# Substitutions in an antibody Fv against a DUF2383 domain-containing protein

The target is a DUF2383 domain-containing protein from Bacillales: MENEEDLQQFLQASIDHEEEMMRTYLIEAERIHRNDDLKLRLREFAEGNAKRSRQLIDEMNRMRDA

The starting Fv, numbered sequentially along its heavy (H:) and light (L:) chains, is: VH: QVQLVQSGAEVKKPGASVKVSCKASGYSFTGYKMHWVRQAPGQGLEWMGRINPYDGDTKYAPRLQDRVTMTRDTSTSTVYMELSSLRSEDTAVYYCAREYRTSPAYWGQGTTVTVSS VL: DVVMTQSPLSLPVTLGQPASISCKSSQSITIGDIYRRLNWFQQRPGQSPRRLIYEISKRDSGVPDRFSGSGSGTDFTLKISRVEAEDVGVYYCMQNLFQEPTFGQGTRLEIK

Backbone model:
């Protein structure tokens, strides 16, 4: 049986990864000056990372609070 | 009954290093990240970094990155913060704080480090 | 680096009256209702900090309901509906969404 602590760490690592990508997309979007479409798409990617991260945080909290 | 008990006060000379310990009890040590935050006399709080005791992964404040090292010993449920090349402006109370719900929630009693020439 | 700016820095309050502390970030630290990495801490004289509020408005266990948090984007507020003597101390906001976590400079609450 898989250790609950190991599962929580998988969720934590996934959250950390999503947040790192979210921050990367936002930073790179701010550096774009001559391609408004790409700038917008990078911001949309960051919102996708934020959504996944929230879902993972909710799963981790359910596991910890259960 | 999460408890974080830190090592005692330290007095150091400029150029030396200091290593502060934080012993955890009352919870699964490897299940939660540990933060370090310091407070210079009469000043506000400054985040220094954090360690994940599960795998030893660290993140440090960029201003301190070249001087700070955080480690842990899972057999004693203890995290360590070492700050090298000490300067007078490193004089502060150093806190460990365990993360819960994405930010530091449970704090140690603090360790005073004084750097004087 | 996300700069967190608190106002006022010193807040004298009469017992039983409300108090309000502002925290402003140098850039937006919320993503809709999805991501809410703004926290409030209390430090009583001679004590370690204590987290009061996480995710803008969620109170930690044991925190009286006279404390409330609100805000979005760059503007955040901690309110105390009726100040009590035990509320004396310094209050810090903190963001931990972008870059490394950063604290506000603190607001010292005192009883007149």
């Amino acid at each position: 049986m898989e250790n609950e602590e190991d599962l929580q760490q998988f969720l934590q690592a996934s959250i950390d990864h999503e947040e790192e990508m979210m921050r990367t997309y936002l930073i790179e979007a701010e550096r774009i000056h001559r391609n408004d479409d790409l700038k917008l798409r990078l911001r949309e990617f960051a919102e996708g990372n934020a959504k996944r991260s929230r879902q993972l945080i909710d799963e981790m909290n359910r596991m910890r609070d259960a | 009954q999460v408890q974080l008990v830190q090592s005692g006060a330290e007095v150091k000379k400029p150029g030396a290093s200091v290593k502060v310990s934080c012993k955890a009890s009352g919870y699964s040590f490897t299940g939660y990240k540990m933060h370090w935050v310091r407070q210079a006399p009469g000043q506000g709080l400054e985040w220094m970094g954090r360690i994940n005791p599960y795998d030893g992964d660290t993140k440090y404040a960029p201003r301190l990155q070249d001087r700070v090292t955080m480690t842990r010993d899972t057999s004693t449920s203890t995290v360590y913060m070492e700050l090298s090349s000490l300067r007078s402006e490193d004089t502060a109370v150093y806190y460990c704080a365990r993360e819960y719900r994405t930010s530091p929630a449970y704090w140690g009693q603090g360790t005073t480090v004084t750097v004087s020439s | 680096d996300v700069v967190m700016t608190q106002s006022p820095l010193s807040l004298p309050v009469t017992l039983g009256q409300p108090a309000s502390i502002s925290c402003k970030s140098s850039q937006s630290i919320t993503i809709g209702d999805i991501y809410r990495r703004l926290n409030w801490f209390q430090q009583r004289p001679g004590q370690s900090p204590r987290r009061l509020i996480y995710e803008i408005s969620k109170r930690d266990s044991g925190v009286p309901d006279r404390f409330s948090g609100s805000g979005s984007g760059t503007d955040f507020t901690l309110k105390i509906s009726r100040v009590e003597a035990e509320d004396v101390g310094v209050y810090y906001c903190m963001q931990n969404l972008f870059q490394e976590p950063t604290f506000g400079q603190g607001t010292r609450l005192e009883i007149k």

All structures and binding effects are computed rather than measured, and may be mistaken.

## 1. H:Tyr54

The first variant changes H:tyrosine 54 to asparagine in CDR-H2. The tyrosine hydrogen-bonds to Asp6 and rests against Gln9 (unprefixed residues belong to the target). Introducing asparagine brings a large predicted decline in binding from the starting design, which remains the reference, the best design so far. No reliable pose emerges; asparagine may be too short to replace the ring's contacts.

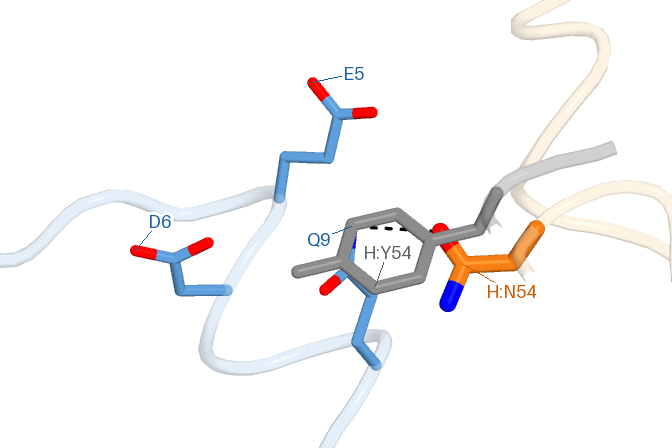
H:tyrosine 54 to asparagine, with the old side chain gray, the new one orange, and target Glu5, Asp6 and Gln9 blue. These views use one predicted model apiece and draw its polar contacts as dashes; the discussion ignores those that don't recur across predictions.

## 2. H:Tyr54 and H:Tyr100

H:tyrosine 54 to arginine is paired with H:tyrosine 100 to leucine, replacing a CDR-H3 residue that hydrogen-bonds to Asp65. Given both, the Fv is predicted to bind far worse. Its placement is again uncertain, and the two effects cannot be separated.

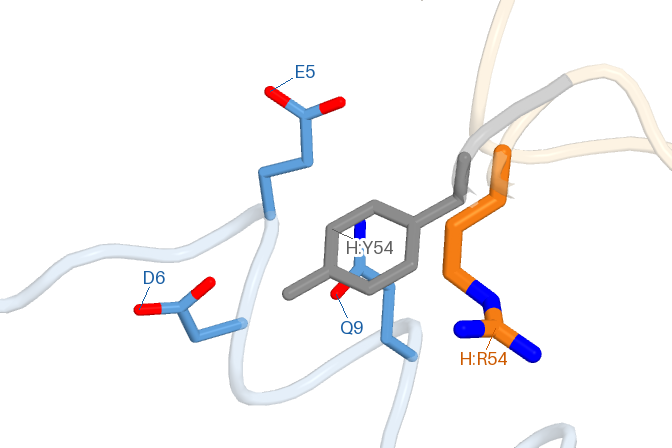
H:tyrosine 54 to arginine, with Glu5, Asp6 and Gln9.

## 3. H:Arg101

H:arginine 101 to lysine alters a CDR-H3 residue that lies against Asn61 and forms a salt bridge with Asp65. The variant's predicted binding parallels that of the reference, which is retained. Lysine only grazes both partners, so keeping the positive charge may suffice.

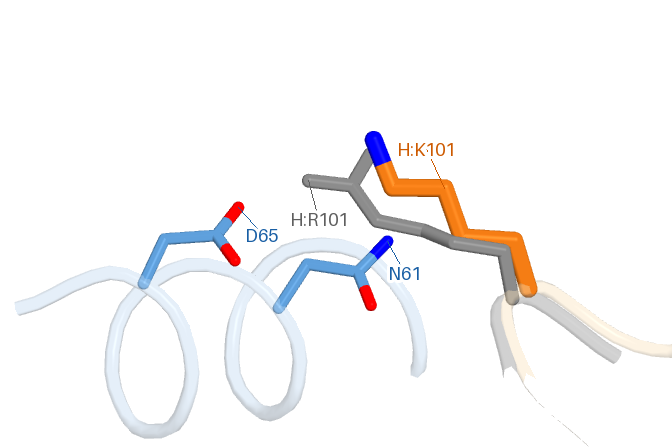
H:arginine 101 to lysine, with Asn61 and Asp65.

## 4. L:Gly32 and L:Arg36

L:glycine 32 to alanine and L:arginine 36 to glutamine change CDR-L1 residues with no persistent target contact. Following these substitutions, the modelled complex shows improved binding, and both are carried forward. L:Ala32 packs against Glu47, L:Gln36 makes no lasting contact, and L:Ile34 leaves Ala50. The added methyl group could help, as could the altered loop charge.

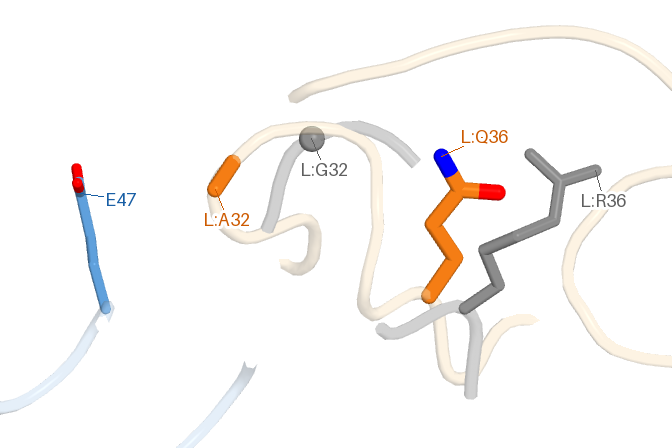
L:glycine 32 to alanine and L:arginine 36 to glutamine, with Glu47.

## 5. H:Glu99

H:glutamate 99 to glutamine neutralizes a CDR-H3 residue that just brushes Gln12. It is a predicted loss for binding. The Gln12 contact stays marginal, but L:Ala32 leaves Glu47 and L:Leu97 loses its backbone hydrogen bond to Arg23, suggesting an indirect effect in this sequence background.

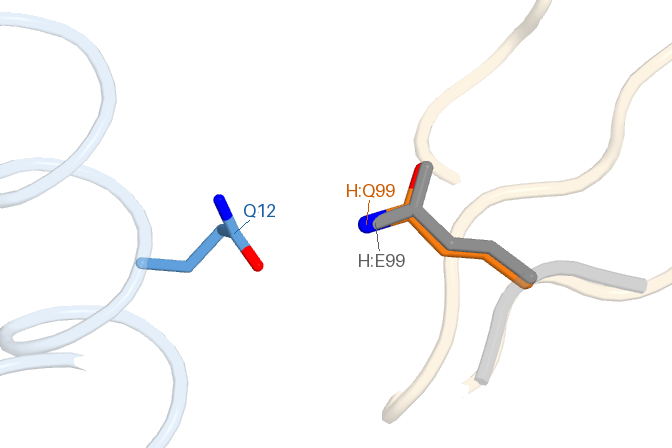
H:glutamate 99 to glutamine, with Gln12.

## 6. L:Ile29 and L:Pro101

L:isoleucine 29 to leucine in CDR-L1 accompanies L:proline 101 to glycine in CDR-L3; neither original residue steadily touches the target. Introducing the pair yields a predicted improvement in binding, and this variant becomes the reference. Neither new residue engages the target, although L:Ile34 picks up packing against Arg54. The loops may settle differently, but the contacts explain little.

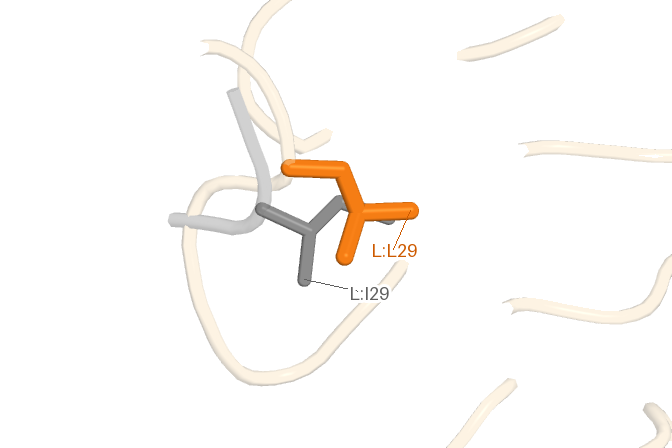
L:isoleucine 29 to leucine, with no target residue near enough to draw.

## 7. L:Tyr35

L:tyrosine 35 to serine removes a CDR-L1 side chain that hydrogen-bonds to Glu19 and lies against Glu19, Ala50 and Ser53. Given serine, the Fv is expected to bind much as before, and the reference stands. Serine merely skims Met22 and Ala50, while L:Ile34 regains Ala50, perhaps compensating.

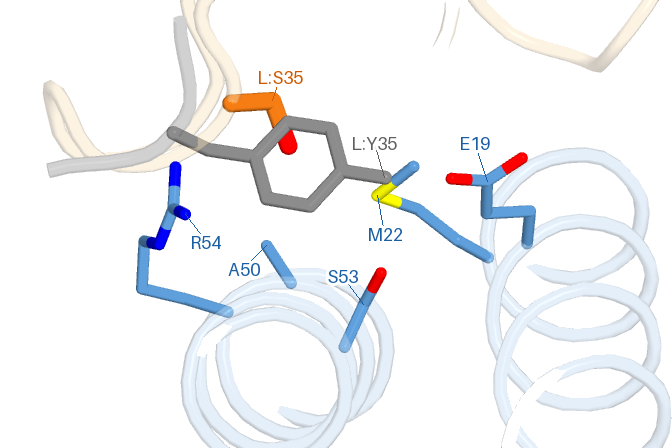
L:tyrosine 35 to serine, with Glu19, Met22, Ala50 and Ser53.

## 8. H:Tyr32 and L:Arg37

H:tyrosine 32 to alanine removes a CDR-H1 ring resting on Arg64, and L:arginine 37 to phenylalanine replaces the CDR-L1 salt-bridge partner of Glu19. In predicted binding, the variant greatly underperforms the reference. H:Ala32 has no stable contact, L:Phe37 meets Met22, and H:Lys59 pairs with Glu20. These new contacts probably cannot offset the lost packing, the lost charge pair, or both.

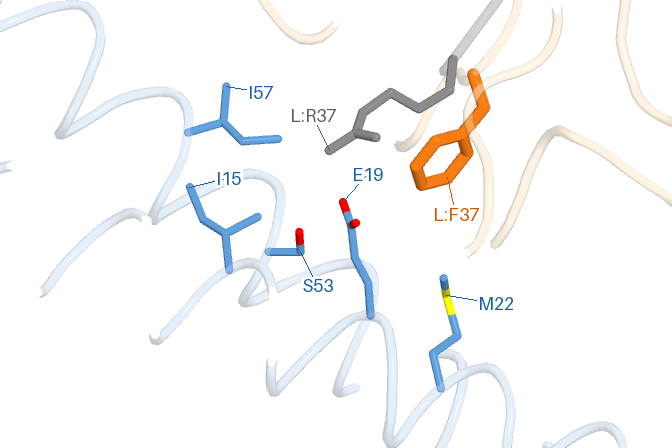
L:arginine 37 to phenylalanine, with Ile15, Glu19, Met22, Ser53 and Ile57.

## 9. H:Asn52

H:asparagine 52 to phenylalanine replaces a CDR-H2 residue hydrogen-bonded to Gln9. It is computed to be roughly binding-neutral and is not kept. The ring lies against Gln9 and Gln12, apparently trading a hydrogen bond for packing of similar value.

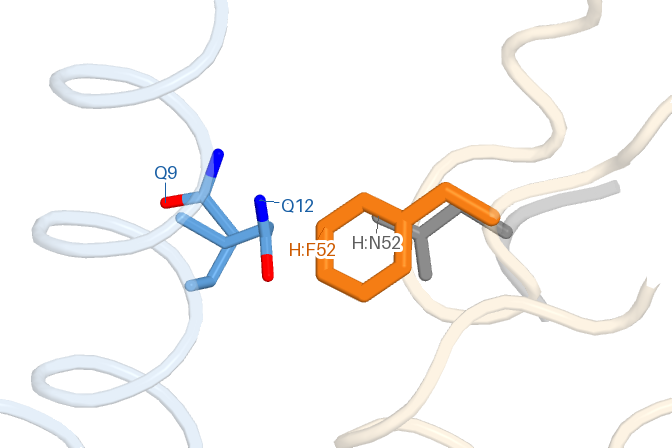
H:asparagine 52 to phenylalanine, with Gln9 and Gln12.

## 10. L:Ile31 and L:Phe98

This variant combines L:isoleucine 31 to arginine in CDR-L1 with L:phenylalanine 98 to leucine in CDR-L3. The isoleucine touches Met22, Glu47 and Ala50, and the phenylalanine Arg23 and Leu26. Following both changes, the complex shows impaired predicted binding. L:Arg31 scarcely reaches Glu47, while L:Leu98 contacts Met22 and Arg23. Poorer coverage of this partly nonpolar patch is a plausible cause.

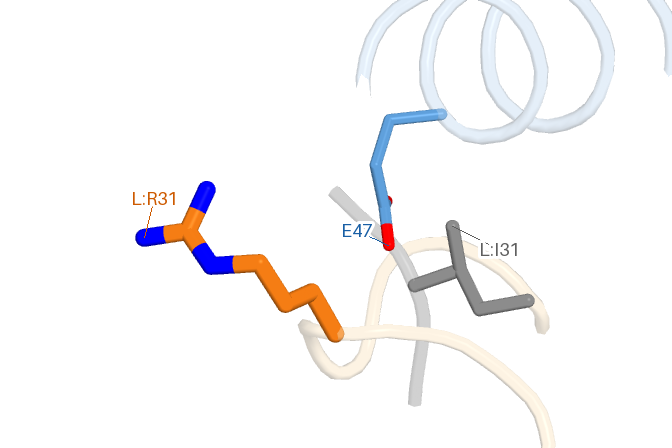
L:isoleucine 31 to arginine beside Glu47, with the old binder superimposed on the new pose.

## 11. H:Tyr100 and L:Tyr35

H:tyrosine 100 to serine changes a residue that now lacks steady contact, while L:tyrosine 35 to glycine removes the side chain on Glu19, Ala50 and Ser53. Introducing the pair gives a predicted decline in binding. Neither replacement engages the target, although H:Thr30 gains a backbone hydrogen bond to Gln9, H:Lys59 pairs with Glu20, and L:Ile31 reaches Leu26. Since L:Ser35 is tolerated, glycine may loosen the loop, or H:Tyr100 may matter indirectly.

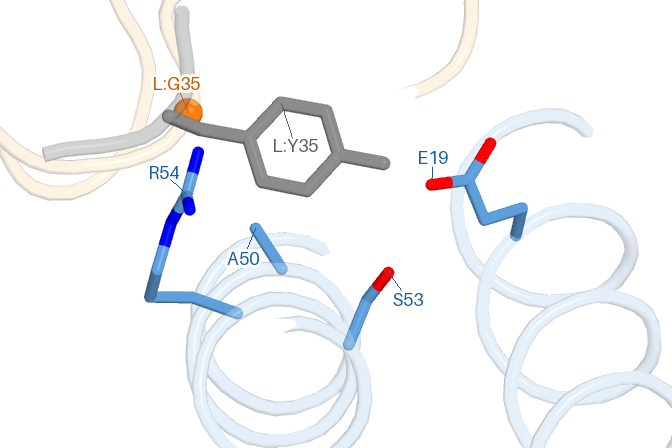
L:tyrosine 35 to glycine, with Glu19, Ala50, Ser53 and Arg54.

## 12. H:Tyr54 and H:Tyr100

H:tyrosine 54 to alanine removes the ring contacting Glu5, Asp6 and Gln9, and H:tyrosine 100 to serine recurs. Given both, the Fv is predicted to bind worse. H:Ala54 retains only Gln9, and H:Ser100 stays unengaged. H:Asn52 loses its hydrogen bond to Gln9 as H:Tyr32 gains one to Arg64. The reduced CDR-H2 contact may be responsible, though H:Ser100 could contribute.

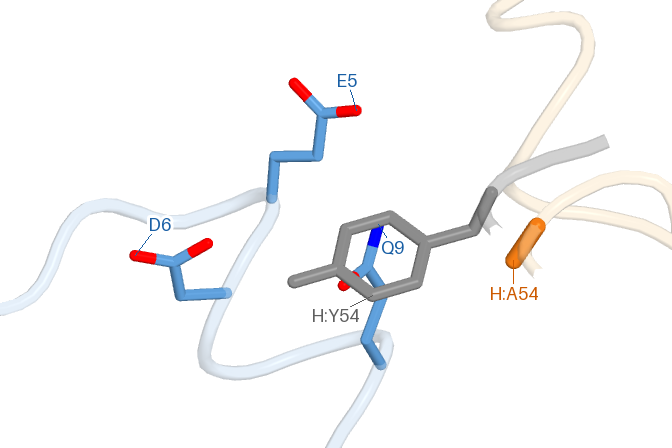
H:tyrosine 54 to alanine, with Glu5, Asp6 and Gln9.

## 13. L:Ile31

L:isoleucine 31 to glutamate places an acid where isoleucine meets Met22, Glu47 and Ala50. The variant's modelled binding parallels that of the reference, which stays in place. Glutamate preserves these contacts, and H:Lys59 forms a salt bridge with Glu20, perhaps balancing repulsion between L:Glu31 and Glu47.

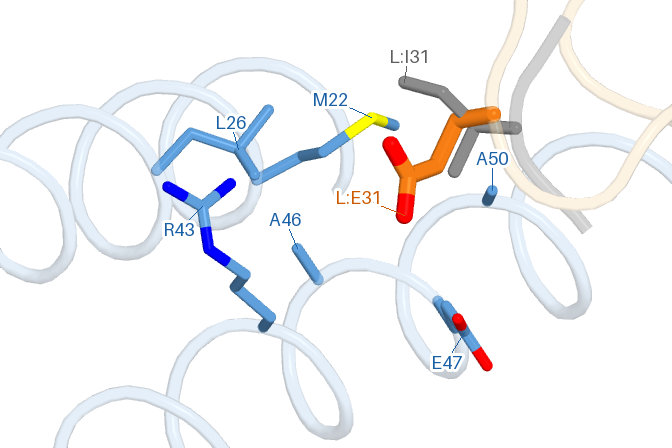
L:isoleucine 31 to glutamate, with Met22, Leu26, Glu47 and Ala50.

## 14. H:Asn52 and L:Phe98

H:asparagine 52 to glutamine lengthens the hydrogen-bond partner of Gln9, and L:phenylalanine 98 to glutamate replaces the ring on Arg23 and Leu26. Following these substitutions, predicted binding is severely impaired. No dependable pose is available to explain this, though an acid near Leu26 and the acidic Glu19 may be unfavorable.

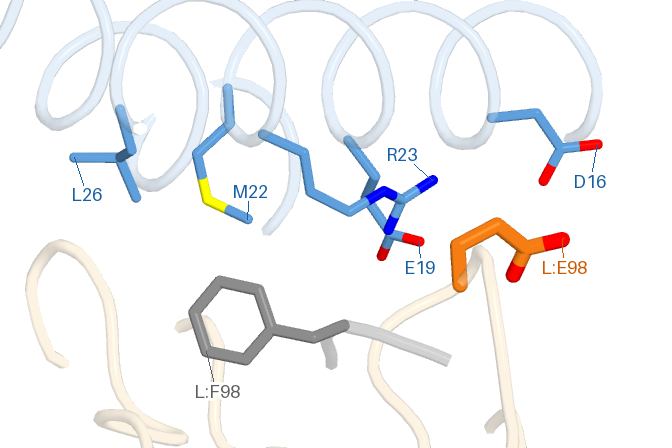
L:phenylalanine 98 to glutamate, superimposed on the earlier design's pose, with Asp16, Glu19, Met22, Arg23 and Leu26.

## 15. H:Glu99

H:glutamate 99 to glutamine returns, now alongside L:Leu29 and L:Gly101; the glutamate still only brushes Gln12. This time it is a predicted gain for binding and enters the reference. Glutamine remains peripheral, but H:Arg101 gains a hydrogen bond to Asn61 and L:Phe98 packs against Glu19, while L:Arg37 approaches the like-charged Arg54. The reversal from variant 5 suggests an indirect effect that depends on the surrounding loops.

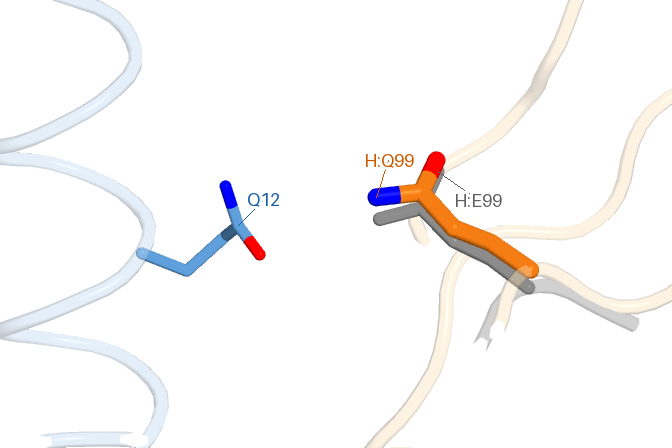
H:glutamate 99 to glutamine, with Gln12.

## 16. H:Thr102 and L:Ala32

H:threonine 102 to serine trims a CDR-H3 residue grazing Ile57, and L:alanine 32 to leucine enlarges the residue against Glu47. Introducing both produces a large predicted decline in binding. Both contacts persist, but H:Arg101 loses its hydrogen bond to Asn61 and L:Tyr35 leaves Ala50. Arg54 gains a backbone hydrogen bond with L:Ile34 and separates from L:Arg37. Either substitution may shift how the loops sit.

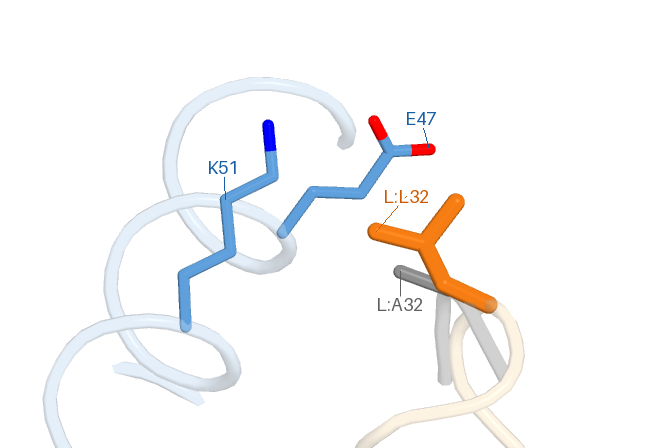
L:alanine 32 to leucine, with Glu47 and Lys51.

## 17. H:Tyr32 and L:Tyr35

H:tyrosine 32 to aspartate replaces the ring on Arg64, and L:tyrosine 35 to valine the ring on Glu19, Met22 and Ala50. Given these, the Fv is expected to bind worse. H:Asp32 forms a salt bridge with Arg64, and L:Val35 keeps Met22 and Ala50. Arg64 also meets H:Tyr100, but loses its backbone hydrogen bond with H:Gly31 and nears the positive H:Arg98, while L:Ile31 leaves Glu47. These rearrangements may outweigh the new charge pair.

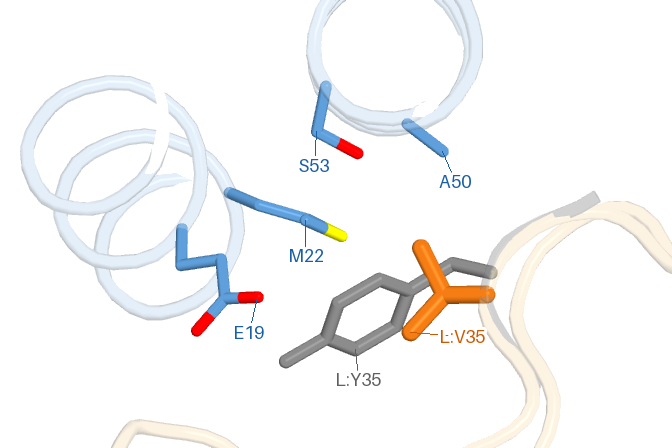
L:tyrosine 35 to valine, with Glu19, Met22, Ala50 and Ser53.

## The resulting design and the target's preferences

The best design is variant 15, predicted to bind far better than the start: VH: QVQLVQSGAEVKKPGASVKVSCKASGYSFTGYKMHWVRQAPGQGLEWMGRINPYDGDTKYAPRLQDRVTMTRDTSTSTVYMELSSLRSEDTAVYYCARQYRTSPAYWGQGTTVTVSS VL: DVVMTQSPLSLPVTLGQPASISCKSSQSLTIADIYQRLNWFQQRPGQSPRRLIYEISKRDSGVPDRFSGSGSGTDFTLKISRVEAEDVGVYYCMQNLFQEGTFGQGTRLEIK

It carries H:Gln99, L:Leu29, L:Ala32, L:Gln36 and L:Gly101, and its interface is modelled with confidence. Of these, only L:Ala32 makes steady target contact, so much of the gain appears indirect.

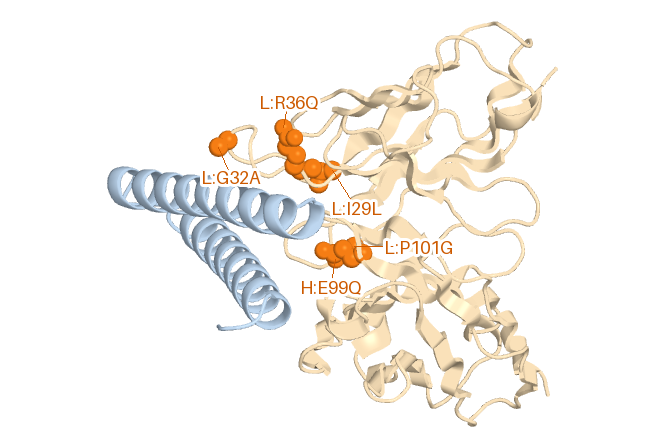
The final complex, with the target pale blue, the binder pale orange, and side chains that differ from the start as orange spheres.

The predictions favor a binder that matches the charges along the target's helices: H:Lys33 with Asp16, L:Arg37 with Glu19, L:Glu55 with Arg54, and arginine or lysine at H:101 near Asp65, although H:Lys33 and L:Glu55 are never varied. They favor tyrosine at H:54 against Glu5, Asp6 and Gln9. On the weaker evidence of paired substitutions, they also favor aromatic rings at H:32, H:100 and L:98, and alanine at L:32.

Other positions allow latitude. H:52 accepts asparagine or phenylalanine, L:35 tyrosine or serine, and L:31 isoleucine or glutamate, both of which cover Met22 and Ala50. The predictions argue most directly against asparagine at H:54. Phenylalanine at L:37, glutamate at L:98, leucine at L:32, arginine at L:31 and glycine at L:35 also warrant avoidance, though each is seen only alongside a second substitution.